The target is an Activator of Hsp90 ATPase homologue 1/2-like C-terminal domain-containing protein from Chloroflexota, possibly a single domain of the full protein. Its binding site brings together helical residues, the neighboring strands and their loops, mixing aromatic side chains with polar ones. The binder is a nanobody, numbered sequentially along its chain rather than by an antibody scheme. All structures and binding effects here are computed, not measured.

Target sequence: MADVEKSRTIRAPIAAVWAALTDVDGIEGWMGVGQVQELDLTIGGRIAFFGDSTTGAFTVIDRPRRLAYTWRQAEWPAGWADSRVEWELSPAAEGTTVRLCHSHFPNEAERVSHDEGWDTYFLDPLQSRLESAD

Starting nanobody: QVQLQESGGGLVQAGGSLRLSCAASGIDLKLAQAAWYRQTPGKQRERIAIIFPFGSTSYVDSVKGRFTISRDDAKNTMYLQMNSLIPEDTAVYYCNLYLPGRGENEDFWGRGTQVTVSS

At the outset, the nanobody's CDR1 loop forms a salt bridge from Lys30 to target Glu116, CDR2 lies against a largely aromatic patch, and CDR3 hydrogen bonds through Arg102 to target Ser128. Every mutation is in the nanobody, and each mutant is built on and compared with the reference, the best design so far.

The first mutant is Phe52Leu/Phe54Val/Ser56Lys, all in CDR2. Phe52 rests on target Phe50, Gly51 and Ser53. Phe54 nestles among target Phe50, Trp71, His114, Gly117, Trp118, Tyr121 and Phe122, and Ser56 hydrogen bonds to target Gln73 and Glu75. Placed in the reference, these mutations shift predicted binding very unfavorably. No reliable bound arrangement emerges. Smaller aliphatic side chains probably cannot cover the aromatic patch, though the three effects cannot be separated.

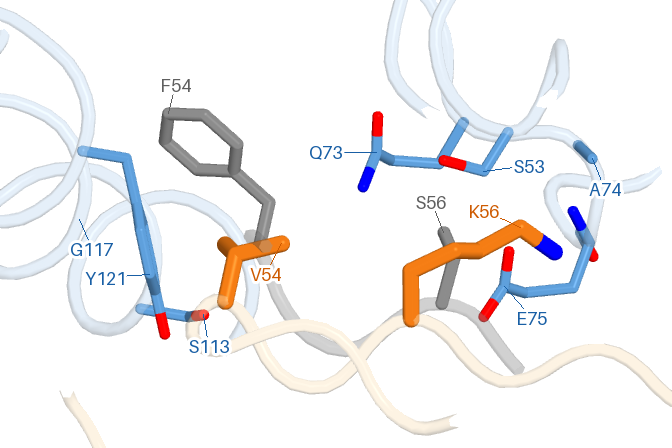
Phe54Val and Ser56Lys, overlaid on the reference pose near target Gln73, Glu75 and Tyr121, with old side chains gray, new ones orange and target residues blue. Only one of the repeated predictions is pictured each time, with dashes for its possible hydrogen bonds; the discussion ignores those that don't recur across predictions.

Pro100Ile changes a CDR3 residue that only grazes target Met31 and Gly32. Predicted binding after this mutation is stronger. Ile100 packs against target Tyr121, and the neighboring Gly101 gains a backbone hydrogen bond with target Trp30. The branched hydrophobic side chain reaches the aromatic surface, and removing the proline ring may also let the loop settle closer. This mutant becomes the reference.

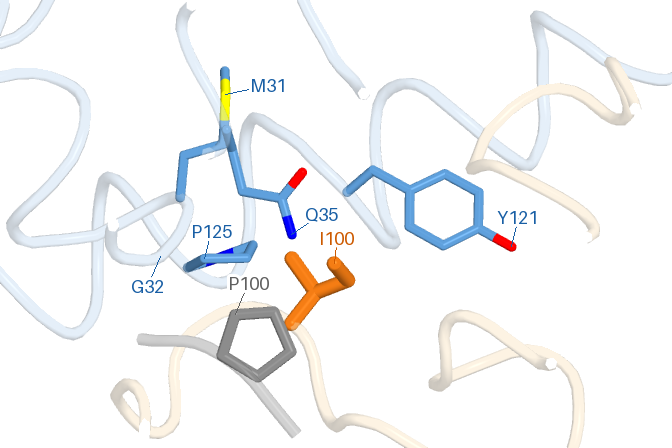
Pro100Ile with target Met31, Gly32 and Tyr121.

Phe52Tyr/Arg102Asn alters the ring lying on target Phe50, Gly51 and Ser53, along with an arginine that has no persistent contact in the new reference. Computed binding holds about steady. Tyr52 keeps the same partners, and Asn102 finds no lasting one. The added hydroxyl appears to be tolerated, but the reference stays as it is.

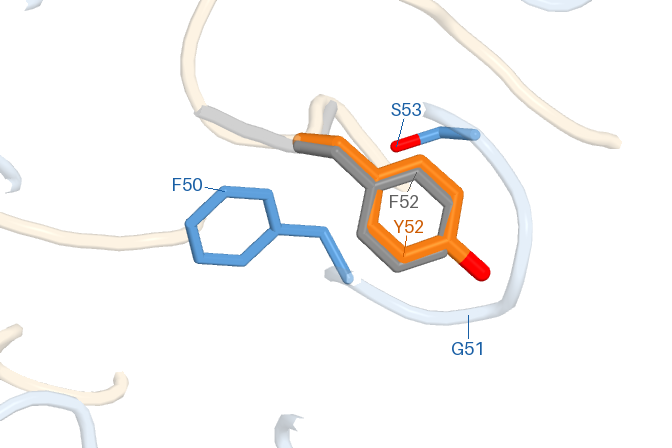
Phe52Tyr with target Phe50, Gly51 and Ser53.

Gln33Phe/Arg102Asn pairs that same arginine substitution with the replacement of a CDR1 glutamine hydrogen bonded to target Gln35. The pair shifts modelled binding unfavorably. Phe33 packs on target Gln35, Phe50 and Tyr121, while Asn102 only skims the surface. Nanobody Phe54 and Ile100 both lose Tyr121, with Ile100 moving onto target Met31, and the backbone bond from Gly101 to target Trp30 gives way to one from Gly103 to target Gly29. The new ring seems to compete for a surface that is already well covered. The mutant is set aside.

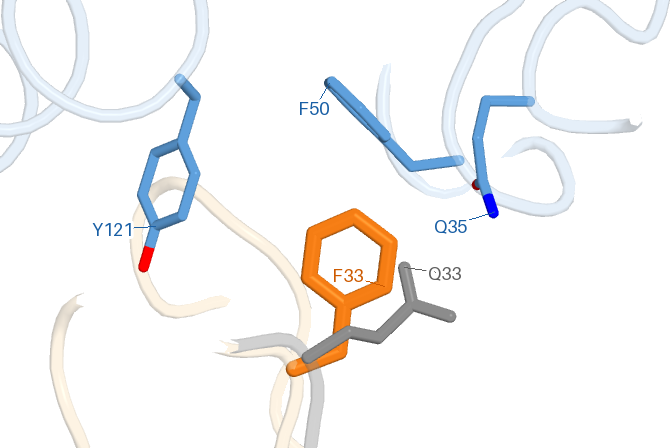
Gln33Phe with target Gln35, Phe50 and Tyr121.

Ser56Thr adds a methyl group to a residue that now hydrogen bonds to target Glu75. Predicted binding afterward is about the same. Thr56 packs on target Ser53 and Glu75 and bonds to Gln73, while the backbone of nanobody Phe54 loses its own bond to Gln73. The gains and losses plausibly cancel, and serine is retained.

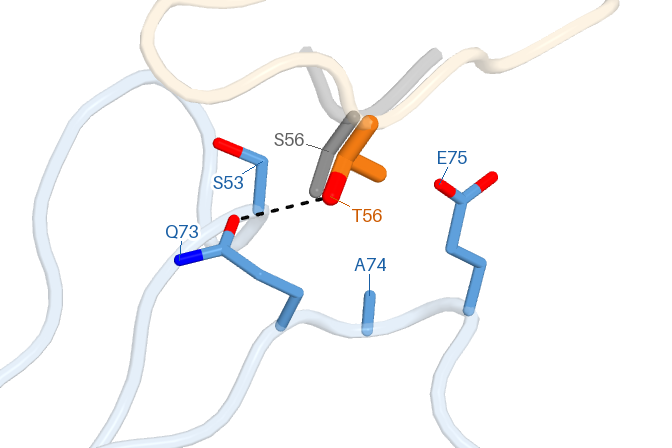
Ser56Thr with target Ser53, Gln73 and Glu75.

Phe52Tyr/Asp107Glu revisits the ring over target Phe50, Gly51 and Ser53, and lengthens a CDR3 acid that has no stable contact. Expected binding remains level with the reference. Tyr52 again packs as phenylalanine does, and Glu107 still engages nothing consistently. With the interface essentially unaltered, neither mutation is adopted here.

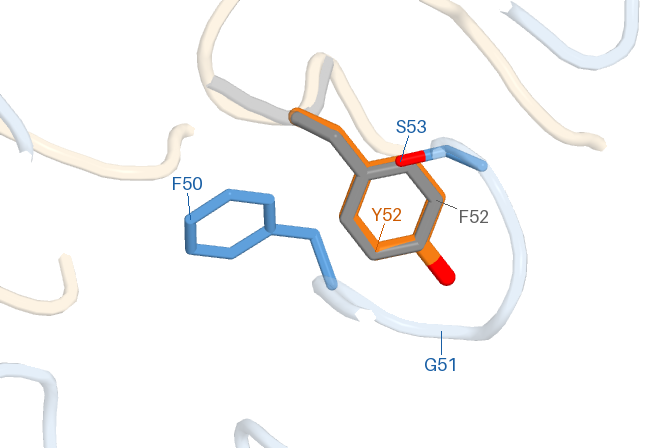
Phe52Tyr, from the mutant that also carries Asp107Glu, beside target Phe50, Gly51 and Ser53.

Leu31Val/Phe54Leu/Ile100Val touches all three loops. Leu31 brushes target Thr120, Phe54 occupies the aromatic pocket, and Ile100 leans on target Tyr121. Together, the mutations move predicted binding sharply in the unfavorable direction, leaving no dependable pose. Each side chain remains hydrophobic but shrinks, which suggests that size and shape matter as well as hydrophobicity. The reference is unchanged.

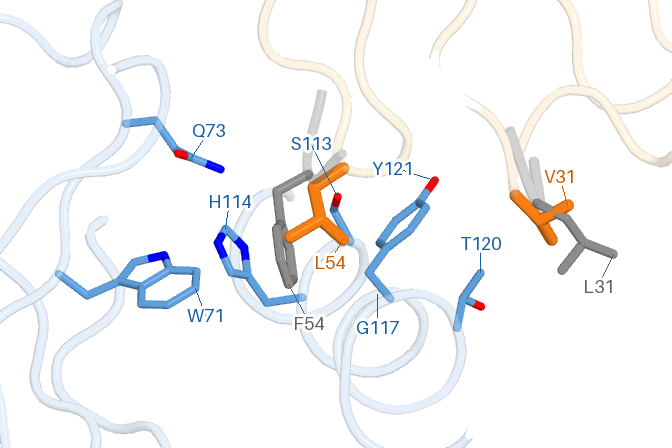
Phe54Leu and Leu31Val, overlaid on the reference pose near target Trp71, His114, Thr120 and Tyr121.

Pro53Ser replaces the CDR2 proline that sits against target Phe50 and Tyr121. Modelled binding after this single change is far weaker, and the nanobody cannot be placed with confidence. Proline offers a nonpolar ring to the aromatic side chains and restricts the backbone between nanobody Phe52 and Phe54. Serine, being polar and more flexible, probably fails in both roles. Proline stays.

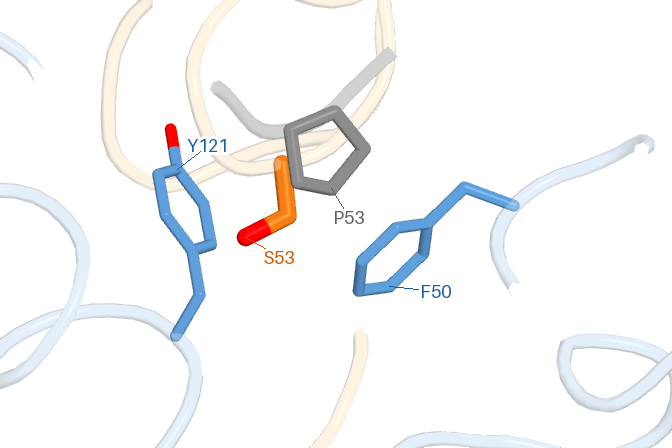
Pro53Ser with target Phe50 and Tyr121.

In Leu31Lys/Phe52Tyr/Thr57Ile, the outgoing leucine and threonine make only glancing contact with target Thr120 and Glu75, respectively, while Phe52 covers target Phe50, Gly51 and Ser53. Computed binding improves over the reference. Lys31 packs on Thr120, Tyr52 preserves the ring's contacts, and Ile57 has no steady partner. In CDR3, a backbone bond from Gly103 to target Gly29 replaces that from Gly101 to target Trp30. Lysine's long chain may help, and its charge could suit this acidic helix, but its contribution is not isolated. All three mutations enter the reference.

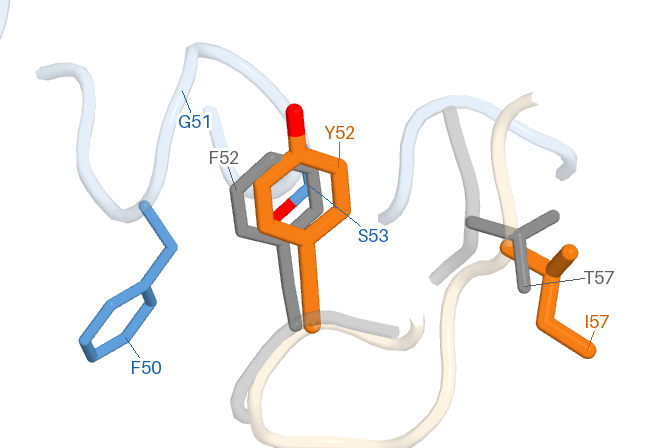
Phe52Tyr and Thr57Ile, with target Phe50, Gly51 and Ser53.

Gly55Asn/Arg102Asn changes a CDR2 glycine with no lasting contact and the arginine, which now lightly touches target Gly29, Trp30, Ser128, Arg129 and Ser132. The pair shifts predicted binding favorably. Asn55 hydrogen bonds to target Ser113, and Asn102 makes a backbone bond with target Trp30 as well as a bond to Ser128. Nanobody Asn105 gains a bond to the backbone of target Val33, although Ser56 loses one to target Gln73. Short, neutral amides seem to suit these polar margins. Asn102 appeared earlier without such bonds or any gain, so its value may depend on the surrounding residues. Both mutations are carried forward.

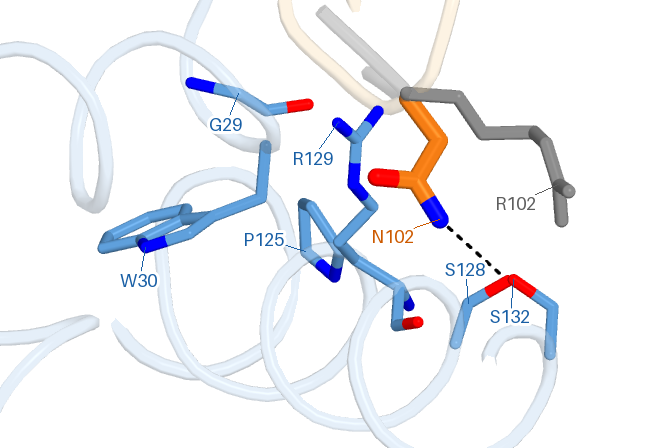
Arg102Asn with target Trp30, Ser128 and Arg129.

Ser56Asn/Asn105Asp alters the serine bonded to target Glu75 and the CDR3 asparagine that packs on target Val33 and bonds to its backbone. Predicted binding after these mutations is weaker. Asn56 trades Glu75 for packing and hydrogen bonds with target Ser53 and Gln73, while Asp105 keeps the Val33 contacts. The contacts alone do not explain the decline, though placing a charge against valine could be costly. Neither mutation is kept.

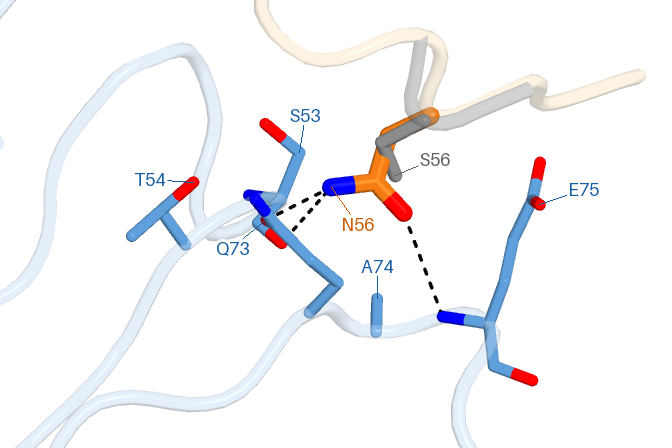
Ser56Asn with target Ser53, Gln73 and Glu75.

Tyr52Leu/Phe54Tyr changes both CDR2 aromatics: the one on target Phe50, Gly51 and Ser53, and the one in the pocket, whose backbone now bonds to target Ser113. Modelled binding deteriorates greatly, with no convincing pose. The enclosed pocket may lack room or a partner for a hydroxyl, but the loss of the ring at position 52 could also be responsible. The reference stands.

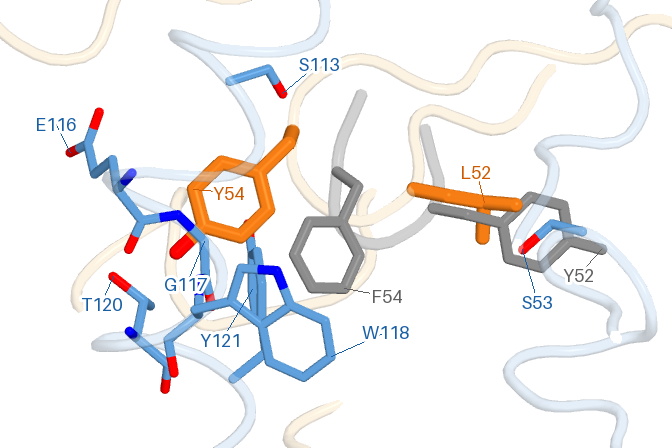
Phe54Tyr and Tyr52Leu, overlaid on the reference pose near target Ser53, Gly117, Trp118 and Tyr121.

Tyr52Ser, on its own, removes the ring that covers target Phe50, Gly51 and Ser53. It shifts computed binding unfavorably. Ser52 scarcely reaches Phe50 and Ser53. Nanobody Gln33 picks up a bond to the backbone of target Phe50, but Asn105 loses its bond to target Val33. The complex still forms in the model, so the ring appears to add useful packing without being indispensable. Tyrosine is retained.

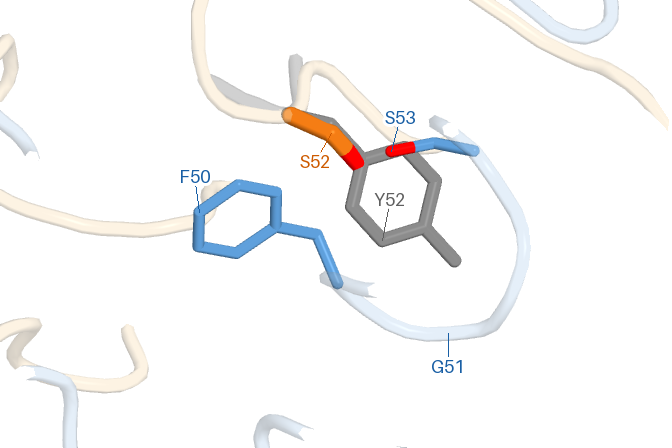
Tyr52Ser with target Phe50, Gly51 and Ser53.

Asn55Leu/Gly101Asn replaces the amide bonded to target Ser113 and a glycine that grazes target Trp30, Met31 and Pro125. Expected binding afterward is weaker. Leu55 packs on Ser113 but cannot hydrogen bond through its side chain, Asn101 makes no consistent contact, and nanobody Lys31 loses its packing on target Thr120. The missing bond or reduced CDR3 flexibility could account for the result. The mutant is discarded.

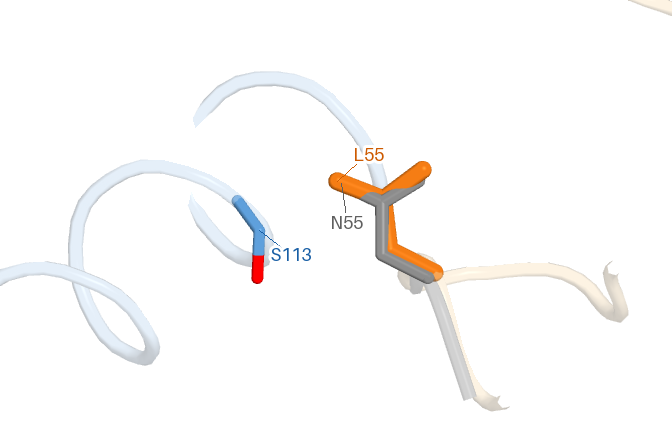
Asn55Leu with target Ser113.

Phe54Lys/Tyr98His/Asn105Tyr changes the pocket residue and the CDR3 side chains that hydrogen bond to the backbone of target Val33. Predicted binding falls far below that of the reference, and no credible complex is found. Burying a charged lysine among aromatic rings is likely to be expensive, and the CDR3 changes may add to the cost. None is adopted.

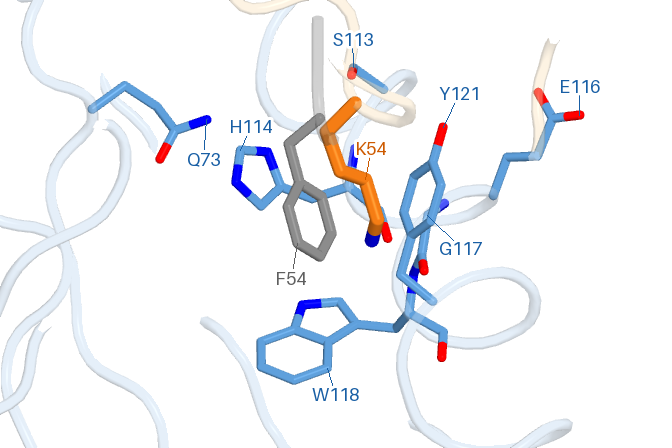
Phe54Lys, overlaid on the reference pose near target His114, Gly117, Trp118 and Tyr121.

Pro53Met/Phe54Ser replaces the proline against target Phe50 and Tyr121 together with the adjacent pocket-filling ring. The pair shifts modelled binding very unfavorably, and the bound position becomes uncertain. Methionine is nonpolar but lacks proline's rigidity, while serine would leave the pocket largely empty. The reference is again retained.

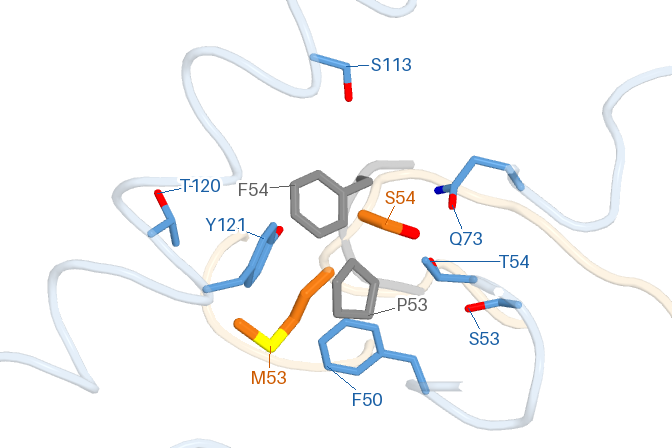
Phe54Ser and Pro53Met, overlaid on the reference pose near target Phe50, Ser113 and Tyr121.

The best design overall is therefore Leu31Lys/Phe52Tyr/Gly55Asn/Thr57Ile/Pro100Ile/Arg102Asn. It is predicted to bind far better than the starting nanobody, with moderate confidence in the modelled interface.

Final nanobody: QVQLQESGGGLVQAGGSLRLSCAASGIDLKKAQAAWYRQTPGKQRERIAIIYPFNSISYVDSVKGRFTISRDDAKNTMYLQMNSLIPEDTAVYYCNLYLIGNGENEDFWGRGTQVTVSS

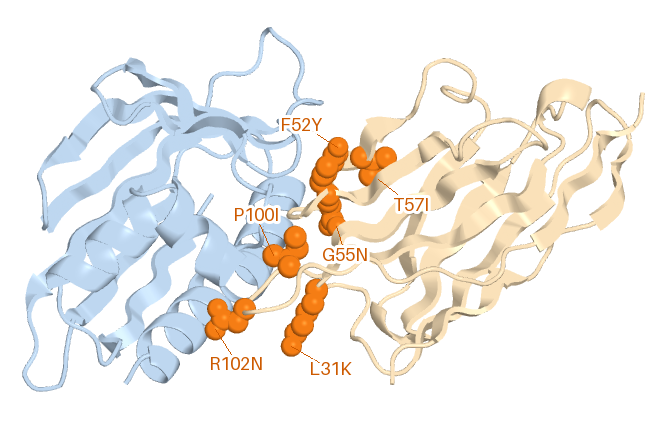
The final complex, with the target pale blue, the nanobody pale orange and the side chains that differ from the start shown as orange spheres.

The predictions favor a binder built around a compact, nonpolar CDR2 core. Phe54 fills the pocket lined by target Phe50, Trp71, His114, Trp118, Tyr121 and Phe122, and Pro53 packs beside it. Every mutant that alters either loses a reliable pose, although only Pro53 is tested alone. Position 52 is best served by phenylalanine or tyrosine, and position 100 by isoleucine against target Tyr121.

Around this core, the models favor mostly polar residues. Lys30 pairs with target Glu116, Lys31 lies along target Thr120, and Asn55 and a small hydroxyl side chain at position 56 bond to the target's Ser113 and Gln73/Glu75 region. In CDR3, Asn102 engages target Trp30 and Ser128, while Tyr98 and Asn105 hold the backbone of target Val33. Framework Asp73 remains close to the like charge of target Glu116, an untested possible liability. The predictions argue against shrinking the core side chains, introducing polarity or charge at positions 53 and 54, or crowding target Tyr121 with another ring from position 33.